A proline in a loop between helices is the most distinctive residue of this site on flagellin from Sphingomonadales. Beside it lie helices with a hydrophobic face of alanine, leucine and isoleucine, edged by acidic side chains. The binder is a 113-residue nanobody.

Target sequence: MLMLRQNPHDAYRKVQVNARILGSDHKDLVAICFEQVVSEVGRAIRANETGDTTNRSEALTRAIAAITALEMGLDRSNPVAGALEQLYGAARETILGCVVSFNTEAMSEVRSDFAEIGAALTAAN

Starting nanobody: QVQLQESGGGLVQAGGSLRLSCAASGNPLDLLFMGWYRQAPGKEREFVAAILGSRRTYYADSVKGRFTISRDNAKNTVYLQMNSLKPEDTAVYYCASGVSSYWGQGTQVTVSS

Modelled complex:
Amino acid sequence: MLMLRQNPHDAYRKVQVNARILGSDHKDLVAICFEQVVSEVGRAIRANETGDTTNRSEALTRAIAAITALEMGLDRSNPVAGALEQLYGAARETILGCVVSFNTEAMSEVRSDFAEIGAALTAAN
Amino acid sequence: QVQLQESGGGLVQAGGSLRLSCAASGNPLDLLFMGWYRQAPGKEREFVAAILGSRRTYYADSVKGRFTISRDNAKNTVYLQMNSLKPEDTAVYYCASGVSSYWGQGTQVTVSS
């Protein structure tokens, strides 16, 4: 069990987010990671529909990286951290399961949830 | 700047029901990221329930099926409906905002056997 975590900004850099976030606070970086999950899950669904296994695998990998950044950057003192941890864990399980057997319905739900929650985070800023 | 005020606590017999309210003032988007926690004497504060966004609700295993979290945007209020109460539900209940990271003052719930 890790007692120390990486600086949240360092974790977010691993997902190669847009340079416009330079100087952004923690909430902006979280919102960008939510958008990254939405984007890569959508790409994985489309790649799966066309049988494009290379792009599908790449999208799944990038979606997992964004989820990992969100998990590593989670502020455990936040009152809803436990619920966010559950959201991220369920999304991770769904995405990893798609490596073996792609589940478009479950992935569409991941996309919808992250889009709604990410939009609410942006509006709260 | 966010102020959270819990109400609705009290004494109730086992098997009874209570509805806790958490009125929020300040940013109305706080209602999209609200949680309920409880703390019994000598124990750590524990998660009870949360709302994330417009539709996702989460519950501790110990309260699933008995407690329901809900929101009334017109009143800027989040509720915790507690049914089938047990003596082990006795605690001070706190609401908290994930957006502002503020906690309410707490409301006592006591369930007699």
């Amino acid at each position: 069990m890790l007692m120390l975590r990486q600086n949240p900004h360092d974790a977010y850099r691993k997902v190669q987010v847009n340079a416009r976030i330079l100087g952004s606070d923690h909430k902006d970086l979280v919102a960008i990671c939510f958008e990254q999950v939405v984007s890569e899950v959508g790409r994985a669904i489309r790649a799966n529909e066309t049988g494009d296994t290379t792009n599908r695998s790449e999208a799944l990998t990038r979606a997992i990286a964004a989820i990992t950044a969100l998990e590593m950057g989670l502020d455990r003192s936040n009152p809803v951290a436990g619920a966010l941890e559950q959201l991220y864990g369920a999304a991770r399980e769904t995405i990893l399961g798609c490596v073996v057997s792609f589940n478009t319905e479950a992935m569409s739900e991941v996309r919808s949830d992250f889009a709604e929650i990410g939009a609410a985070l942006t509006a709260a800023n | 700047q966010v102020q959270l005020q819990e109400s609705g606590g009290g004494l109730v017999q086992a098997g009874g029901s209570l509805r806790l309210s958490c009125a929020a003032s300040g940013n109305p988007l706080d209602l999209l990221f609200m949680g309920w926690y409880r703390q019994a004497p000598g124990k750590e504060r524990e998660f009870v329930a949360a709302i994330l966004g417009s539709r996702r609700t989460y519950y501790a295993d110990s309260v699933k099926g008995r407690f329901t979290i809900s929101r009334d945007n017109a009143k800027n209020t989040v509720y915790l409906q507690m049914n089938s109460l047990k003596p082990e539900d006795t605690a001070v209940y706190y609401c908290a905002s994930g957006v502002s990271s503020y906690w309410g003052q707490g409301t006592q719930v006591t369930v007699s056997s």

Numbering runs sequentially along each chain, without an antibody scheme. Every structure and outcome here reflects how a computer model sees the interface, and none comes from the lab.

At the start, the target's proline, Pro79, sits against the binder's Tyr37, Ala96 and Trp103. CDR1 lies over the target's C-terminal helix, and CDR2 reaches from the hydrophobic face to the acidic edge. Each variant is built on the best design so far, which I call the parent.

The first variant combines Y58F and G98Q. The binder's Tyr58, in CDR2, rests on target Ala83, Gln86 and Leu87, while Gly98 in CDR3 hydrogen-bonds through its backbone to target Asn78. The predicted interaction with the target suffers badly. The model finds no reliable placement, so there are no new contacts to read. Glutamine may crowd the loop, but this pair cannot separate the two effects.

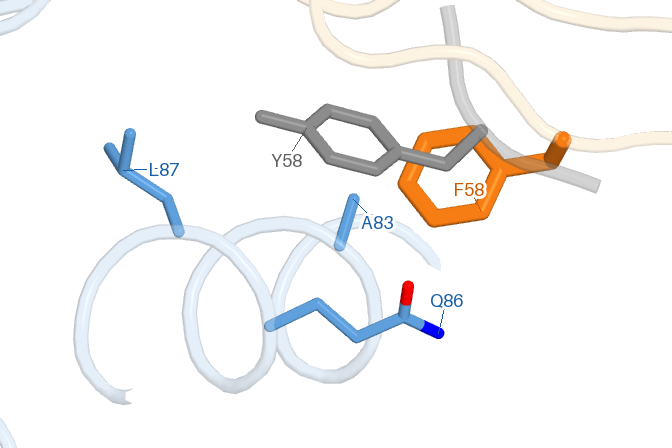
Y58F beside target Ala83, Gln86 and Leu87, with the old side chain gray, the new one orange and the target's residues blue. Here and below, any dashes link polar atoms that lie close in one sampled model; the discussion ignores those that don't recur across predictions.

Next come S54H and V99F. Ser54 in CDR2 hydrogen-bonds to target Glu116 with both backbone and hydroxyl, and Val99 in CDR3 touches target Ala124. With these mutations, the modelled complex seems much more loosely bound, and its arrangement is uncertain. Histidine probably cannot copy serine's short-range bonding, though the bulk of phenylalanine could also be responsible.

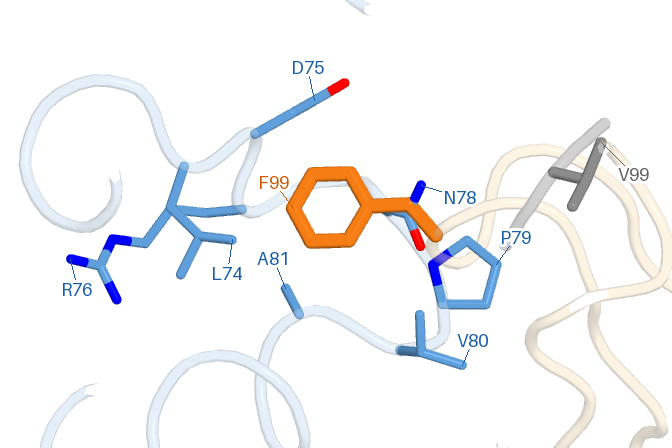
V99F laid onto the parent's pose, near the target stretch from Leu74 to Ala81.

G98E, on its own, changes the glycine whose backbone bonds to target Asn78. Introduced into the binder, it gives a predicted affinity that is compromised, with no dependable binding geometry. Both replacements at this position add a long side chain, so I infer that the close approach to the target loop leaves little room for one.

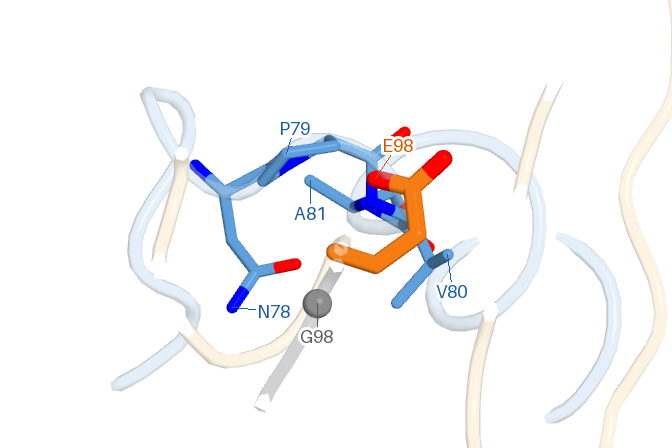
G98E laid onto the parent's pose, beside target Asn78, Pro79, Val80 and Ala81.

G35Y mutates a glycine at the end of CDR1 that only grazes target Val80. There is reason to expect that it makes binding much weaker. The model cannot settle on a complex. Light contact need not mean spare room, and a ring here probably collides with the target loop or neighboring binder side chains.

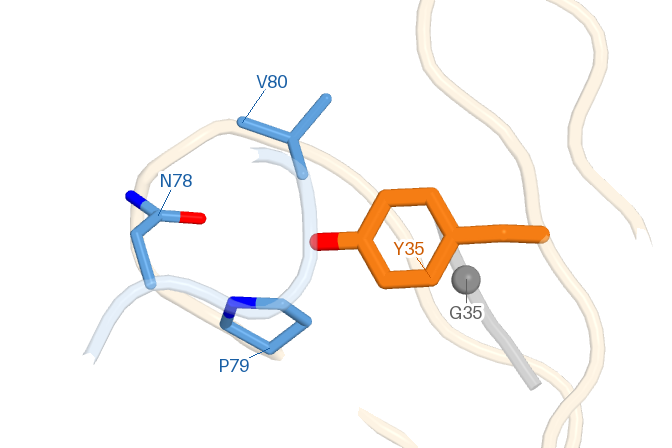
G35Y near target Asn78, Pro79 and Val80.

F33Y adds a hydroxyl to the CDR1 ring that lies against target Ile117, Ala120 and Leu121. According to the prediction, this variant binds worse than the parent. No trustworthy placement emerges. That patch is nonpolar, so the hydroxyl may take up scarce space while giving up water without finding a new partner.

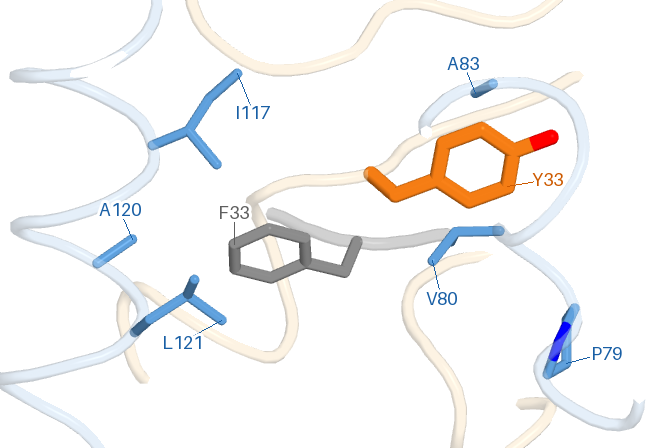
F33Y among target Val80, Ile117, Ala120 and Leu121.

R56Q is paired with S101P. Arg56 in CDR2 leans on target Asp113 and forms a salt bridge with it, while Ser101 in CDR3 brushes target Asn78 and Pro79. The computed interaction suffers heavily, and the binder's position becomes unclear. Glutamine gives up the positive charge and proline restricts the CDR3 backbone, so either could be costly.

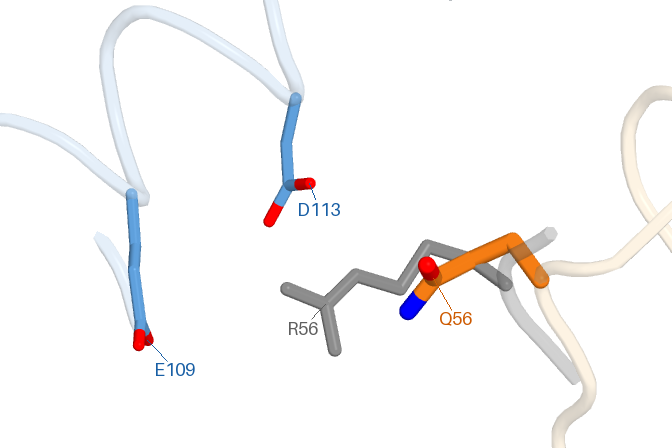
R56Q laid onto the parent's pose, near target Glu109 and Asp113.

M34I and S101N change two peripheral contacts: Met34 in CDR1 just reaches target Val80, and Ser101 skims target Asn78 and Pro79. With both, the predicted complex seems far more tightly bound, and this becomes the parent. Ile34 still only grazes Val80, and Asn101 adds a faint contact with target Ser77. The contacts do not explain so large a gain. Position 34 usually faces the nanobody core, so steadier loops are one possibility, but neither mutation can be credited alone.

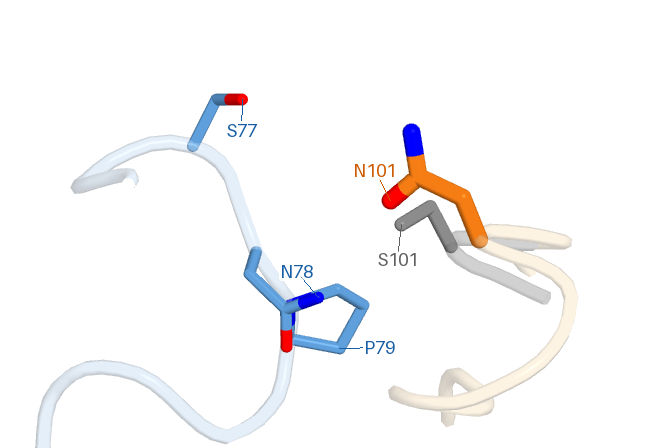
S101N beside target Ser77, Asn78 and Pro79.

F33V shrinks the residue covering target Ile117, Ala120 and Leu121. It gives a modelled affinity that is improved, and is carried forward. Val33 nestles against target Val80 and Leu121. The binder's Arg55, Arg56 and Val99 gain packing against target Asp113, Leu87 and Ala120, respectively. Meanwhile, binder Leu29 leaves target Ala123 and Ala124, and binder Tyr59 loses a backbone hydrogen bond to target Gln86. A compact nonpolar side chain probably lets the surrounding loops seat better, which also fits the tyrosine result.

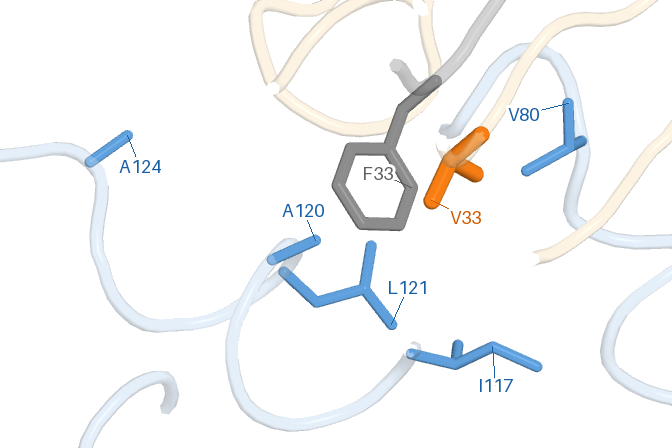
F33V with target Val80, Ile117, Ala120, Leu121 and Ala124.

G35W and S54N alter the glycine near target Val80 and the serine bonded to target Glu116. The expectation is that they make binding much weaker. The model offers no convincing arrangement. Tryptophan may crowd position 35 as tyrosine seemed to, and asparagine may miss serine's bonding geometry, but their shares cannot be separated.

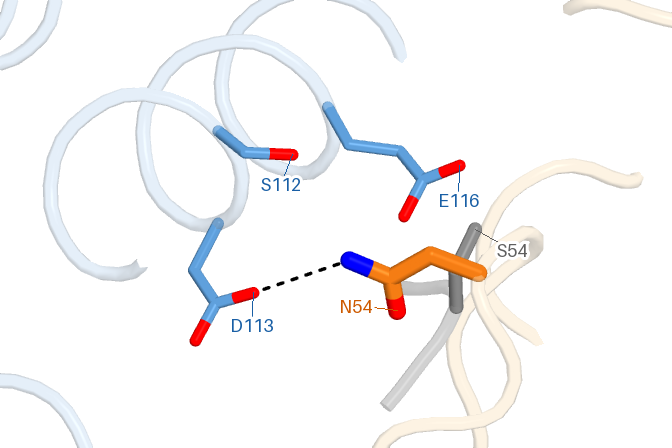
S54N near target Ser112, Asp113 and Glu116.

Y58F returns, now with V99G. The binder's Tyr58 sits on target Ala83, Gln86 and Leu87, and Val99 contacts target Ala120. According to the prediction, this variant binds better than the parent, which it replaces. Phe58 keeps the same partners, while Gly99 lightly touches target Lys27, Ala120 and Leu121. Binder Val33 trades target Val80 for Ala120, and binder Asn101 loses a hydrogen bond to target Asn78 and packing with Pro79. A less crowded CDR3 or a less polar ring could account for the gain. Evidently Phe58 is tolerated, which points toward G98Q as the trouble in the first variant.

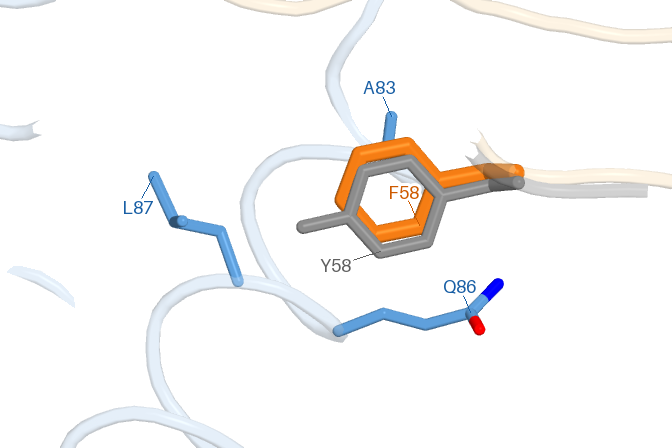
Y58F against target Ala83, Gln86 and Leu87.

L52V comes with the reversion F58Y. Leu52 in CDR2 reaches target Val80, Ala83, Leu84, Leu87 and Ile117, and Phe58 covers target Ala83, Gln86 and Leu87. The predicted interaction suffers severely. Val52 only skims Ala83, Leu87 and Ile117, Tyr58 loses Ala83, and the whole binder shifts. Its Val33 slides from target Ala120 and Leu121 to Val80 and Leu84. Since earlier parents carried Tyr58, the likelier cause is that valine is too short to fill the hydrophobic space between the helices.

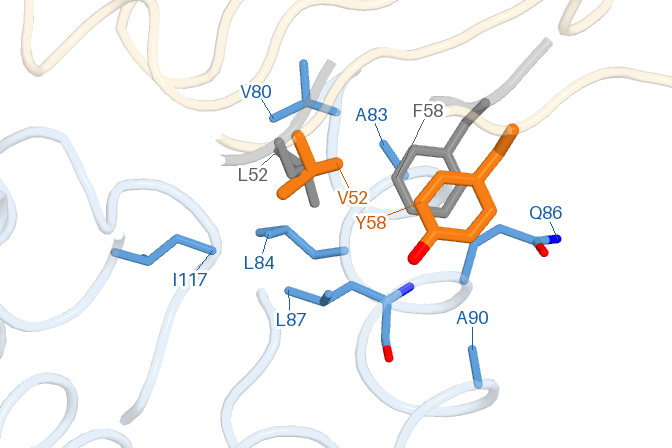
L52V and F58Y with target Val80, Ala83, Leu84, Gln86, Leu87 and Ile117.

F58Y is then combined with G99A, changing the ring on target Ala83, Gln86 and Leu87 and the glycine near target Lys27, Ala120 and Leu121. The modelled complex seems about as tightly bound, and the parent stays. Tyr58 keeps Ala83 and Gln86, and the Ala99 backbone hydrogen-bonds to Lys27. Binder Leu32 gains target Glu116, while binder Arg55 loses target Glu109. Unless the effects cancel, both mutations are tolerated, which strengthens the case against L52V.

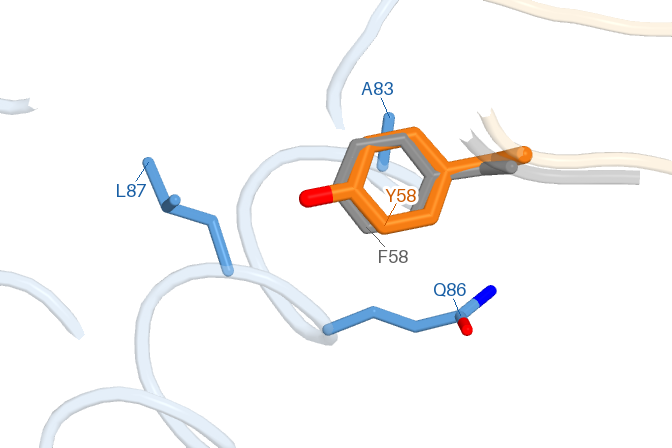
F58Y beside target Ala83, Gln86 and Leu87.

F58V removes the ring from that same patch of target Ala83, Gln86 and Leu87. The resulting predicted affinity is compromised. Val58 holds Ala83 and Gln86 but misses Leu87, and binder Arg56 loses its packing against target Asp113. Tyrosine just lost Leu87 without evident cost, so a better explanation may be that a short, branched side chain covers too little of the helix.

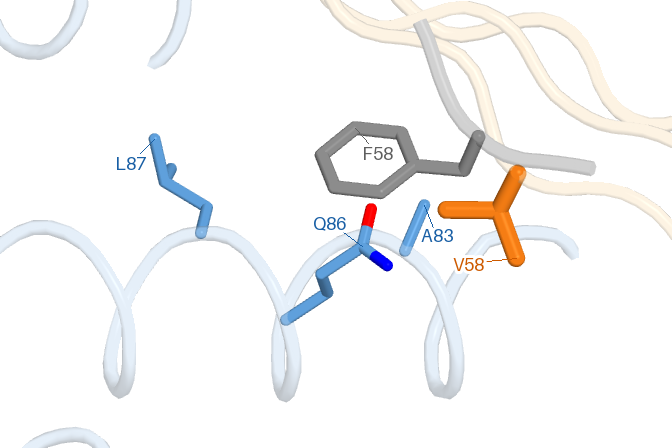
F58V near target Ala83, Gln86 and Leu87.

S97Y and N101W put aromatics into CDR3, where Ser97 grazes target Pro79 and Asn101 grazes both Asn78 and Pro79. There is reason to expect much weaker binding. Yet Tyr97 hydrogen-bonds to the backbone of target Ala120, and Trp101 lies against Pro79. Binder Phe47 also gains target Gly82 and Ala83, and binder Tyr59 regains its bond to target Gln86, while binder Leu29 leaves Ala120. These mostly added contacts do not explain the drop, although the large rings might strain this short loop.

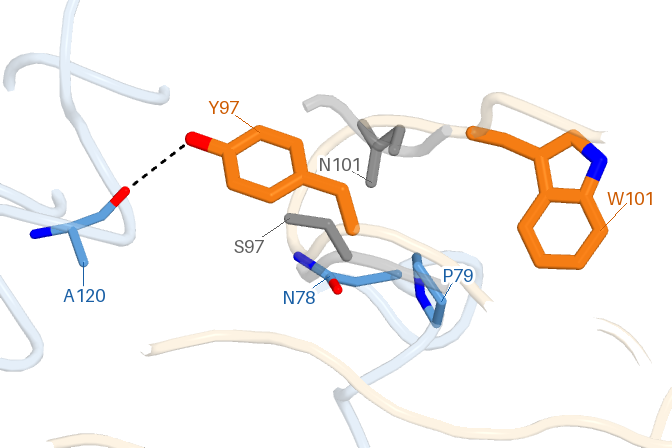
S97Y and N101W with target Asn78, Pro79 and Ala120.

The next pair is R56P and S97T. Arg56 lies along target Leu87 and salt-bridges target Asp113, while Ser97 sits at the edge of target Pro79. According to the prediction, this variant binds worse than the parent. Pro56 still touches Leu87 and Asp113 but cannot form the salt bridge, and binder Arg55 loses packing against Asp113. Thr97 stays marginal, and binder Asn101 moves onto Pro79. Lost charge pairing is a plausible cause, consistent with R56Q, though neither mutation is tested alone.

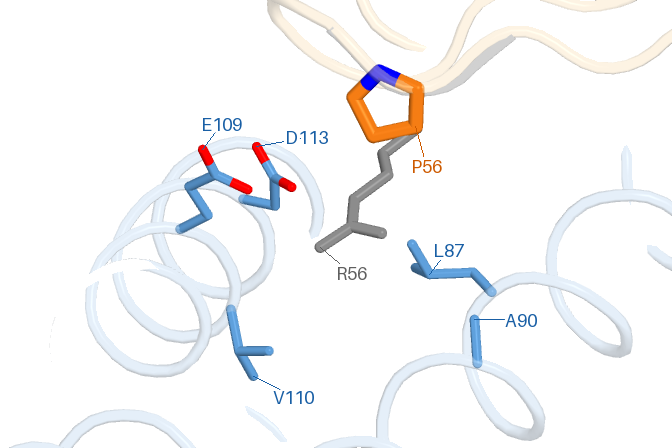
R56P with target Leu87, Glu109 and Asp113.

S54G and R55Y change neighbors in CDR2. Ser54 hydrogen-bonds to target Glu116, and Arg55 rests against target Glu109 and Asp113, forming a salt bridge with the latter. The computed interaction suffers greatly, leaving no well-defined complex. Removing a hydroxyl and a positive charge together probably leaves the target's acidic edge short of partners.

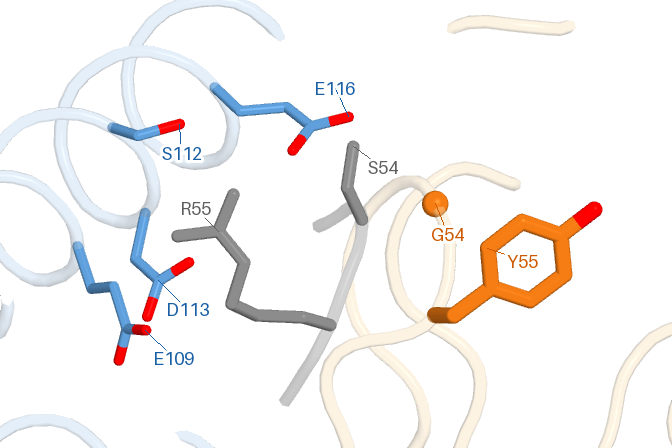
S54G and R55Y near target Glu109, Ser112, Asp113 and Glu116.

F58K puts a flexible, charged side chain in place of the ring on target Ala83, Gln86 and Leu87. With it, the predicted complex seems about as tightly bound, so the parent is retained. Lys58 lies along target Gly82, Ala83 and Gln86. Binder Thr57 gains a backbone hydrogen bond to Gln86, and binder Leu32 reaches target Glu116. Lysine's long aliphatic stem may supply coverage that valine cannot, so an aromatic ring appears optional.

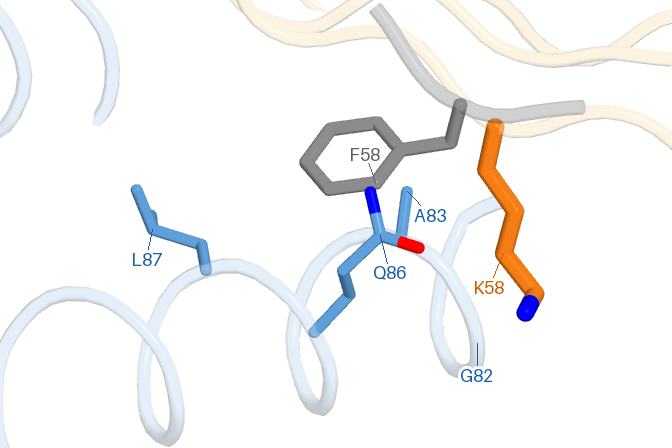
F58K beside target Gly82, Ala83, Gln86 and Leu87.

The best design overall carries F33V, M34I, Y58F, V99G and S101N. It is predicted to bind far better than the starting nanobody, and the model is confident about its interface.

Final nanobody: QVQLQESGGGLVQAGGSLRLSCAASGNPLDLLVIGWYRQAPGKEREFVAAILGSRRTFYADSVKGRFTISRDNAKNTVYLQMNSLKPEDTAVYYCASGGSNYWGQGTQVTVSS

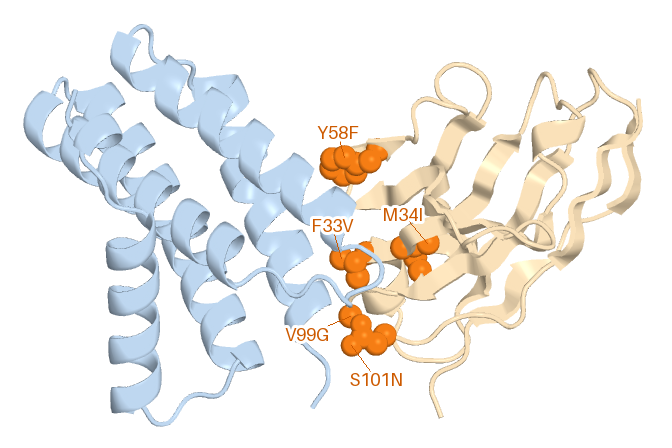
The final complex, with the target pale blue, the binder pale orange and the side chains that differ from the start as orange spheres.

For this target, the predictions favor a closely fitted hydrophobic center. The binder's Leu52 has the reach to fill the space among target Val80, Ala83, Leu84, Leu87 and Ile117. Binder position 33 does best with compact, nonpolar valine against target Ala120 and Leu121. Position 58 needs enough length to cover target Ala83 and Gln86, which phenylalanine, tyrosine and lysine all appear to have.

At the acidic edge, the predictions favor keeping the binder's Ser54 for target Glu116, and its Arg55 and Arg56 for target Asp113, although that evidence comes from paired mutations. Target Pro79 is cradled by binder Tyr37, Ala96 and Trp103, which are never varied. Around that loop, they favor glycine at binder positions 35 and 98 and a small residue at 99, with Ile34 and Asn101 supported only as a pair. The changes to avoid are added bulk beside the proline loop, a hydroxyl on a ring at 33, short branched side chains at 52 or 58, and loss of the positive charges in CDR2.